# Side-chain swaps in a nanobody against a glycosyl hydrolase family 59 lectin domain protein

## The starting design

The starting design was a 114-residue nanobody set against a largely β-strand surface of a glycosyl hydrolase family 59 C-terminal lectin domain-containing protein. All structures and outcomes here were computed, and none was measured in an assay. Residues are numbered sequentially along each chain, not by an antibody scheme.

Target sequence: MLVTCDVFMENVKSGGVFVAARVDKGGQLVRSATGVFFWVFANGSYKVTNDLAGQLVLAEGLSGTRPFDWHNLSLYVKGQSAYGMLDGRQLWNVTGVSSPKNGWAAIGTYSFELAQFDNFNVLAE

Starting nanobody: QVQLVETGGGLVQPGGSLRLSCTASGFTISDYLLTWYRQAPGKQRELVAVILGNGGYINYTDSVRGRFTISRDNTKNMVYLQMNSLKPEDTAVYYCNVAPVRSWGQGTQVTVSS

Modelled complex:
Amino acid sequence: MLVTCDVFMENVKSGGVFVAARVDKGGQLVRSATGVFFWVFANGSYKVTNDLAGQLVLAEGLSGTRPFDWHNLSLYVKGQSAYGMLDGRQLWNVTGVSSPKNGWAAIGTYSFELAQFDNFNVLAE
Amino acid sequence: QVQLVETGGGLVQPGGSLRLSCTASGFTISDYLLTWYRQAPGKQRELVAVILGNGGYINYTDSVRGRFTISRDNTKNMVYLQMNSLKPEDTAVYYCNVAPVRSWGQGTQVTVSS
């Protein structure tokens, strides 16, 4: 599964956005969702988590992402492997991701982010 | 000046083939996620195919899987879309782009007559 989206952060202080795959919950239960979450933040960092709450951190580091600039986030998951791309360049890869056989793709925001999303696409495989 | 120019469209019968080309200038394609989109009259633009600039990953929308092939030639700074077994439903203007999308070119018209 590939999840790809163009993202634009507007909160210069504490903004963040994510793309996610294999998300197991939505609606009222979304706060406890698991899956593979690829976050980027206005402070120029990224984080990869196995949950929406961010308790299961798989990777983190520097992304160079900035507010008021368009970036592409692309997330590929296959088996127990996942990797992420920022603006078409591989930023991270991990193994041992939890694997529900099915799940949703998702996009969303961190905290008080005011974000724009464009060109959201999900490709099976 | 970043520029992507689509060529190779035309009129073709159902079951026929076309090869679209996308010529990039002002940047090196190996650094980007490269995409083909299409837009039929009265419809929203849709993603058709993607290729990682580093060559590791290729994917397609379900309606073209097994019929279309995306490829690239880094020495010519070009991306291609080989379209086989064309159907009337493939009639559209085809666009290539990088991600994130900054602008759209004129595209190239593909017409599959029924």
């Amino acid at each position: 599964m590939l999840v790809t989206c163009d993202v634009f952060m507007e909160n210069v202080k504490s903004g963040g956005v994510f793309v996610a795959a294999r998300v197991d919950k939505g609606g009222q239960l979304v706060r406890s969702a698991t899956g593979v979450f690829f976050w980027v933040f206005a402070n120029g960092s990224y984080k990869v988590t196995n949950d929406l709450a961010g308790q299961l951190v798989l990777a983190e580091g520097l992304s160079g992402t900035r507010p008021f600039d368009w970036h592409n986030l692309s997330l590929y998951v296959k088996g127990q492997s996942a990797y992420g791309m920022l603006d078409g360049r591989q930023l991270w890869n991990v193994t041992g991701v939890s694997s529900p056989k099915n799940g949703w793709a998702a996009i969303g925001t961190y905290s008080f982010e005011l974000a724009q999303f464009d060109n959201f696409n999900v490709l099976a495989e | 000046q970043v520029q992507l120019v689509e060529t190779g469209g035309g009129l073709v019968q159902p079951g026929g083939s076309l090869r679209l080309s996308c010529t990039a200038s002002g940047f090196t394609i190996s650094d980007y996620l490269l995409t083909w989109y299409r837009q039929a009259p009265g419809k929203q633009r849709e993603l058709v195919a993607v290729i990682l600039g580093n060559g590791g990953y290729i994917n397609y929308t379900d309606s073209v899987r097994g019929r279309f092939t995306i490829s690239r030639d880094n020495t010519k700074n070009m991306v291609y879309l080989q379209m086989n077994s064309l159907k009337p439903e493939d009639t559209a203007v085809y666009y290539c782009n990088v991600a994130p999308v900054r602008s759209w070119g004129q595209g190239t018209q593909v017409t599959v007559s029924s």

Framework L47 and CDR2 residues V50 and N59 gathered around target L123, while L52 met target M85 and Y57 met target L2 and Y76. CDR3 lay against target D6, W70, H71, N72 and D87. Each round altered the best design so far, called the parent.

## Round 1: D to H at position 31

D31, in CDR1, only grazed target G88 and R89. With histidine there, predicted affinity held level, and the parent was kept. H31 rested against target R89, a contact that apparently added little.

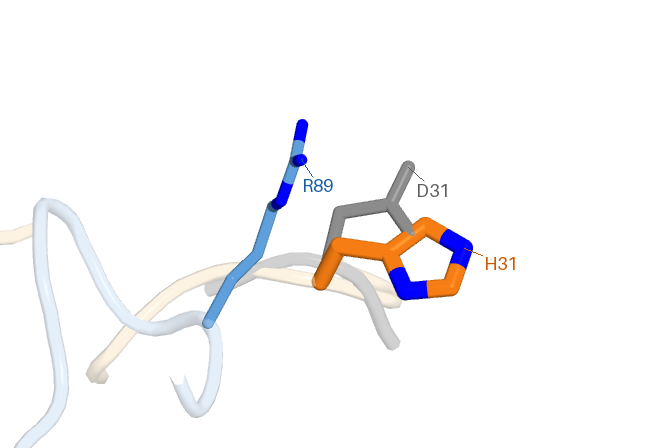
D to H at position 31 near target R89, with the old side chain gray, the new one orange and target residues blue. Throughout, dashed lines are the polar contacts of just the one model drawn; the text goes by what most predictions agree on, which may be fewer bonds.

## Round 2: N to F at position 59

N59 touched target L123 and hydrogen-bonded to the backbone of target A124. Predicted affinity rose sharply with phenylalanine, and this design became the parent. F59 gave up the hydrogen bond but contacted target L2, Y76, L123 and E125. Covering this largely hydrophobic patch with a nonpolar ring probably outweighed the lost bond.

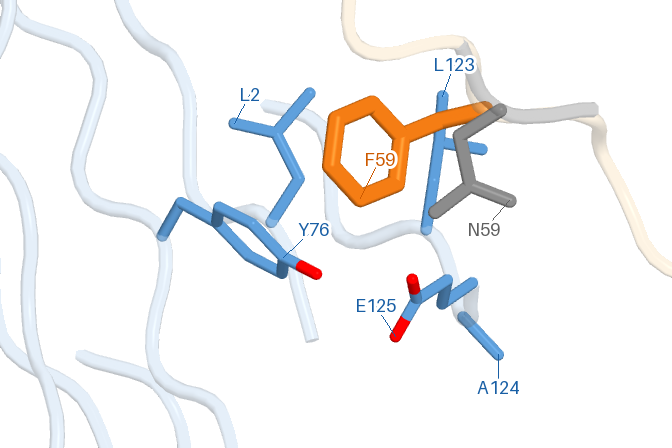
N to F at position 59, with target L2, Y76, L123, A124 and E125.

## Round 3: G to T at position 53

G53, in CDR2, made only glancing contact with target G88. The threonine variant scored alongside the parent and was not retained. T53 leaned on target G88 and hydrogen-bonded to its backbone, perhaps merely replacing bonds to water.

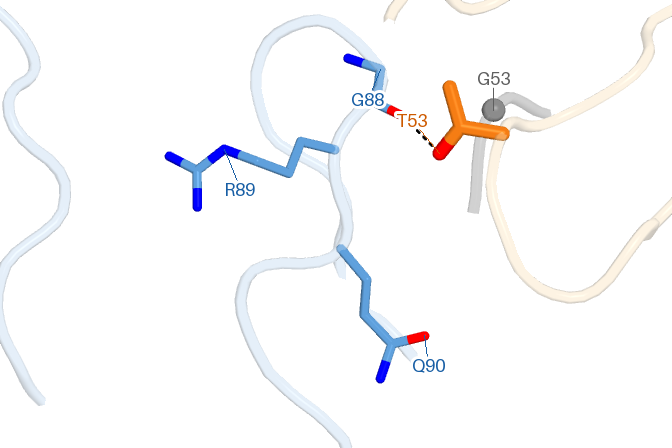
G to T at position 53, with target G88, R89 and Q90.

## Round 4: F to V at position 59

The F59 ring lay against target L2, Y76, L123 and E125. Valine weakened the modelled interaction, so phenylalanine stayed. V59 no longer reached target E125, and binder V50 lost target L123. The smaller side chain probably covered the patch less completely.

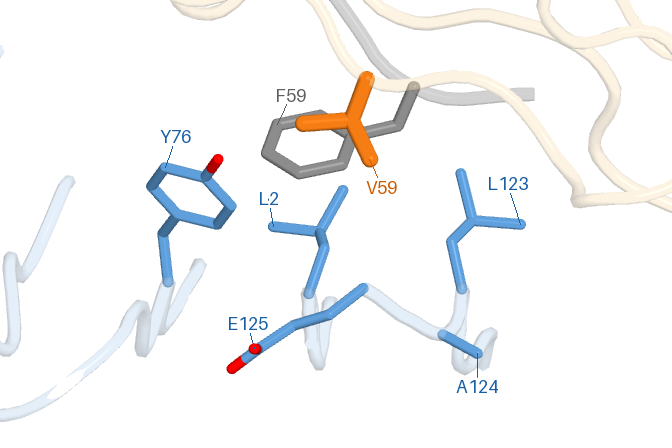
F to V at position 59, with target L2, Y76, L123, A124 and E125.

## Round 5: P to A at position 100

P100, in CDR3, sat against target D6, W70, H71 and N72. Alanine left predicted affinity about the same, and the parent stood. Those contacts gave way to backbone hydrogen bonds from A100 to target D87 and from binder L33 to target G88, suggesting a different but comparable fit.

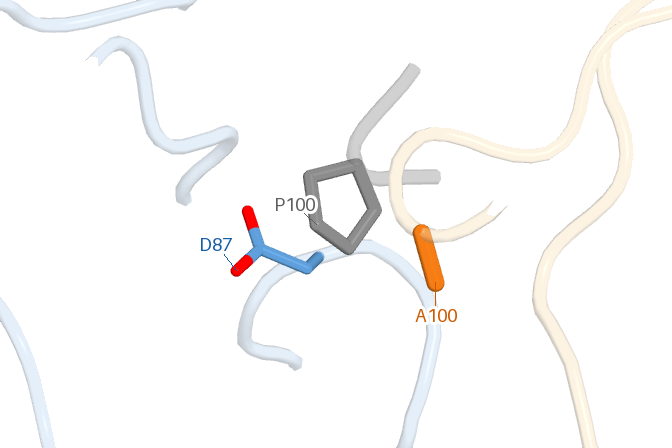
P to A at position 100 near target D87, with the old binder laid onto the new pose.

## Round 6: F to Y at position 59

This swap added a hydroxyl to the ring that contacted target L2, Y76, L123 and E125. The variant scored far below the parent and was dropped. Y59 kept target L123 and E125 but lost L2 and Y76. The patch may have offered the hydroxyl neither room nor a partner, displacing the ring.

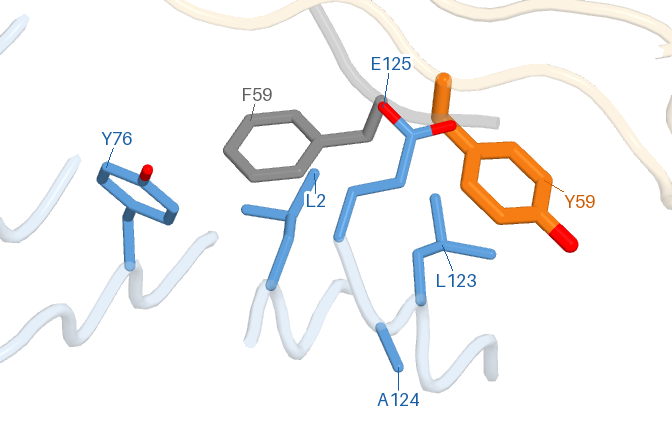
F to Y at position 59, with target L2, Y76, L123, A124 and E125.

## Round 7: A to N at position 99

A99, in CDR3, rested on target N72. Predicted affinity fell with asparagine, and alanine was kept. N99 met target D87 instead, and binder P100 lost target D6. The larger, polar side chain may have shifted the loop unfavorably.

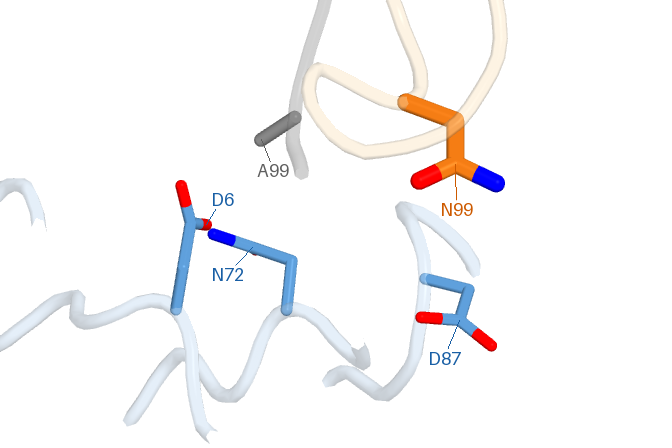
A to N at position 99, with target D6, N72 and D87.

## Round 8: G to R at position 53

Arginine replaced the glycine that brushed target G88. The modelled interaction got weaker, leaving the parent in place. R53 pressed against target G88 and R89, bringing like charges together. Since neutral threonine had been tolerated, repulsion was a likely cause, although bulk may have contributed.

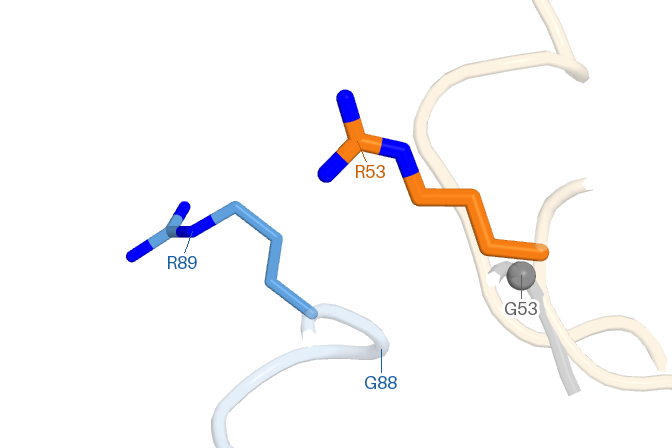
G to R at position 53, with target G88 and R89.

## Round 9: P to Y at position 100

Tyrosine took the place of the proline touching target D6, W70, H71 and N72. This variant scored about even with the parent and was set aside. Y100 contacted target D87, while CDR1 settled against target G88 and R89 much as it had with alanine. Position 100 thus seemed to tolerate very different sizes.

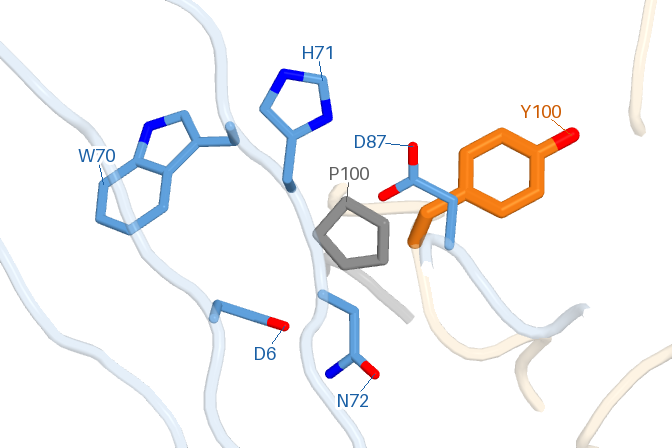
P to Y at position 100, with target D6, W70, H71, N72 and D87.

## Round 10: L to M at position 33 and L to F at position 52

L33, in CDR1, lightly touched target N72, S74 and G88, while L52, in CDR2, lay on target M85. Together the swaps raised predicted affinity, and both were carried forward. M33 reached target T4, and F52 spread across target L2, S74, M85 and G88. Fuller nonpolar coverage of the strands probably helped, but neither swap was tested alone.

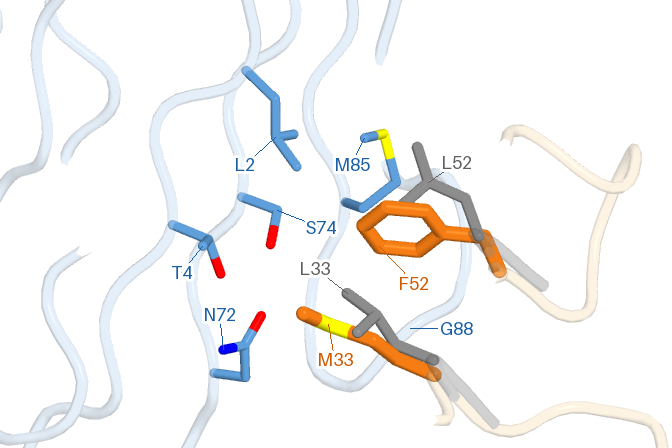
L to M at position 33 and L to F at position 52, with target L2, T4, N72, S74, M85 and G88.

## Round 11: N to D at position 54

N54, in CDR2, had only slight contact with target Q90. Aspartate made no clear difference to the modelled interaction and was not adopted. D54 hydrogen-bonded to the backbone of target Q90, a gain possibly offset by the cost of shedding water from its charge.

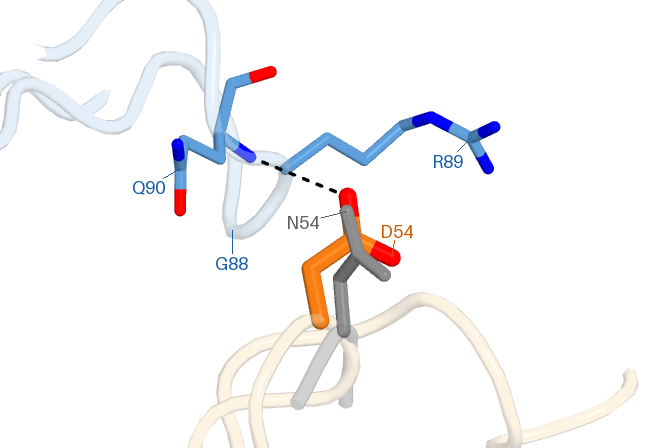
N to D at position 54, with target G88, R89 and Q90.

## Round 12: D to H at position 31

In the current parent, D31 lay against target R89 and formed a salt bridge with it. Predicted affinity stayed level with histidine, so aspartate remained. H31 kept the contact and hydrogen-bonded to target R89, suggesting that the charge pair was dispensable.

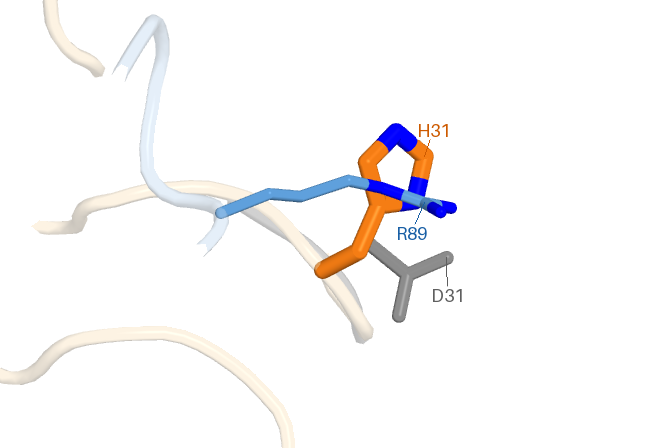
D to H at position 31, beside target R89.

## Round 13: I to T at position 58

I58, in CDR2, had no consistent contact with the target. The threonine variant scored above the parent and replaced it. T58 only skimmed target A124 and E125, too little to explain the gain. Binder Y32 picked up target G88 and R89, and M33 moved from target T4 to S74, so the effect may have been indirect.

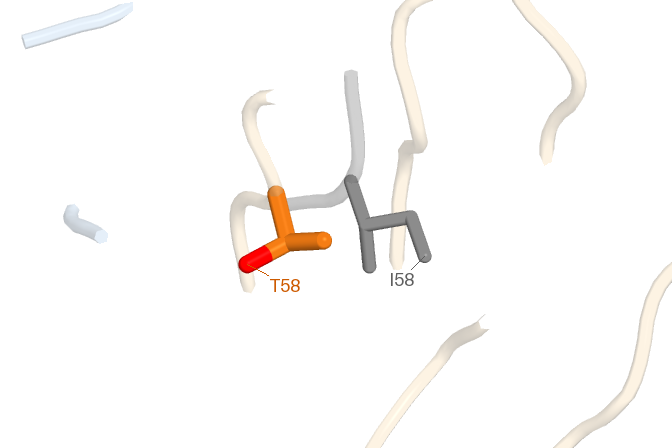
I to T at position 58, with no target residue close enough to be drawn.

## Round 14: F to V at position 59 and R to L at position 102

F59 now contacted target L2, Y76, L123, A124 and E125. R102, in CDR3, formed a salt bridge with target D69 and a hydrogen bond to the backbone of target W70. Predicted affinity fell steeply, and both swaps were discarded. V59 lost target A124 and E125, L102 made no lasting contact, and binder Y60 lost its backbone hydrogen bond to target A124. Valine alone had cost less in an earlier parent, hinting that the arginine also mattered.

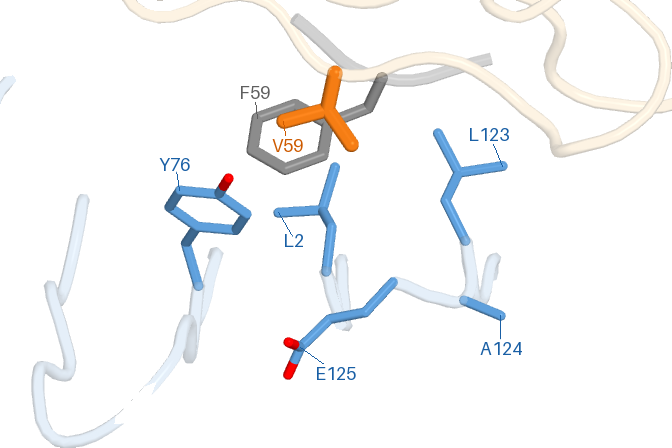
F to V at position 59, with target L2, Y76, L123, A124 and E125.

## Round 15: F to W at position 59

Tryptophan enlarged the ring that spanned target L2, Y76, L123, A124 and E125. The modelled interaction became much weaker, and the parent was retained. W59 touched target L123 and hydrogen-bonded to the backbone of target A124. Like tyrosine, it lost target L2 and Y76, consistent with a site too tight for anything larger than phenylalanine.

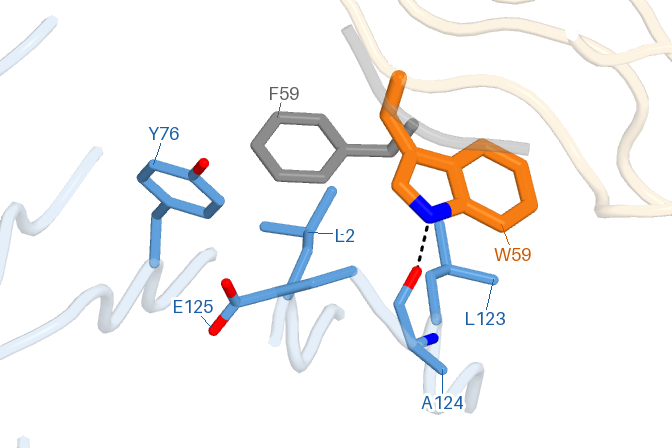
F to W at position 59, with target L2, Y76, L123, A124 and E125.

## Round 16: N to G at position 54 and Y to E at position 57

N54 now touched and hydrogen-bonded to target Q90, while Y57 lay against target Y76. The double variant scored far below the parent and went no further. G54 lost hold of the target, and E57 still met target Y76 but put a charge where a ring had been. Binder Y32 also lost target G88 and R89. Either swap, or both, could have been responsible.

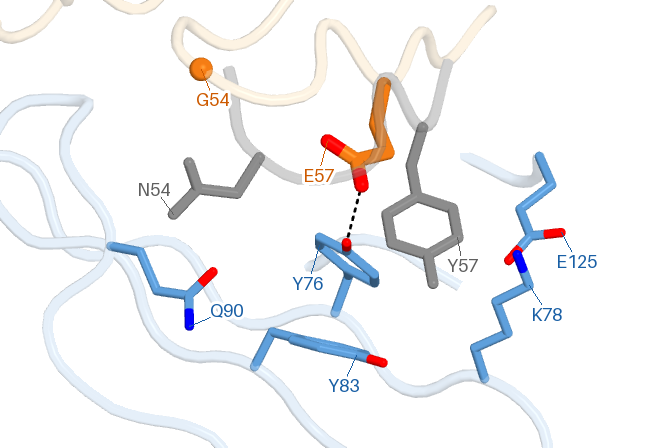
N to G at position 54 and Y to E at position 57, with target Y76, K78, Y83, Q90 and E125.

## Round 17: F to V at position 59 and R to I at position 102

These swaps removed the ring on the target L2, Y76 and L123 patch and the arginine bonded to target D69 and W70. Predicted affinity dropped sharply, so the parent stood. V59 again fell short of target A124 and E125, and I102 found no stable partner. Like leucine, isoleucine could not replace the arginine's polar bonds, though its share of the loss was not isolated.

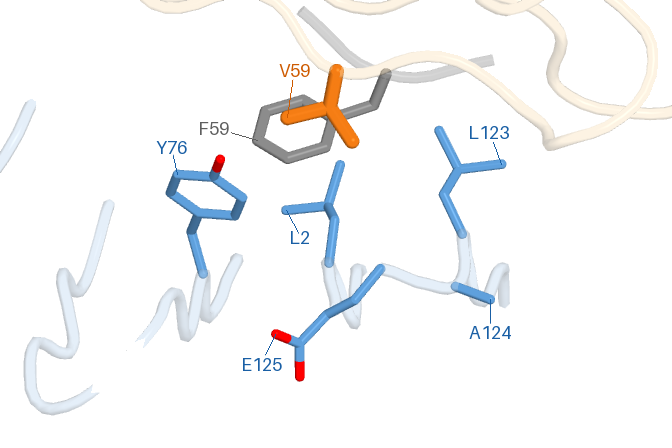
F to V at position 59, with target L2, Y76, L123, A124 and E125.

## The final design

The best design came from round 13 and combined M33, F52, T58 and F59. It scored far above the start, and its interface was predicted with confidence.

Final nanobody: QVQLVETGGGLVQPGGSLRLSCTASGFTISDYMLTWYRQAPGKQRELVAVIFGNGGYTFYTDSVRGRFTISRDNTKNMVYLQMNSLKPEDTAVYYCNVAPVRSWGQGTQVTVSS

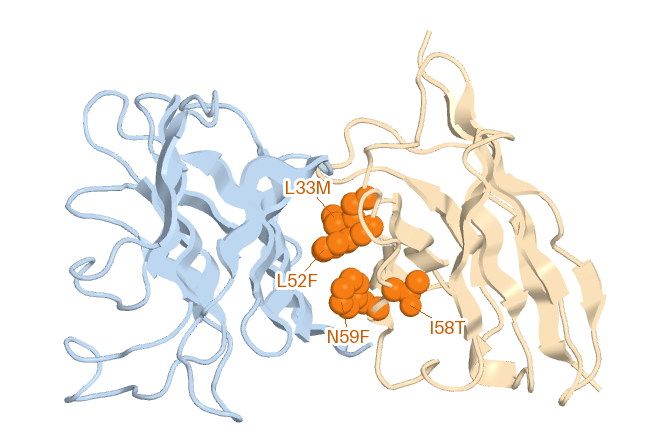
The final complex, with the target pale blue, the binder pale orange and side chains that differ from the start as orange spheres.

## What the predictions favored

Above all, the predictions favored phenylalanine at binder position 59, covering target L2, Y76 and L123. Valine seemed too small, asparagine too polar, and tyrosine and tryptophan too large. Binder L47, V50 and Y57 completed this hydrophobic core. M33 and F52, favored as a pair, extended it over target M85, while threonine outscored isoleucine at position 58 for unclear reasons.

At the edges, the predictions favored small alanine at position 99. They also supported keeping R102 opposite target D69, N54 at target Q90 and aromatic Y57, although these were changed for the worse only in paired swaps. Positions 31 and 100 tolerated the alternatives tried, and added hydrogen bonds at positions 53 and 54 brought no predicted gain. The clearest things to avoid were a poorly sized residue at position 59 and arginine at position 53, next to target R89.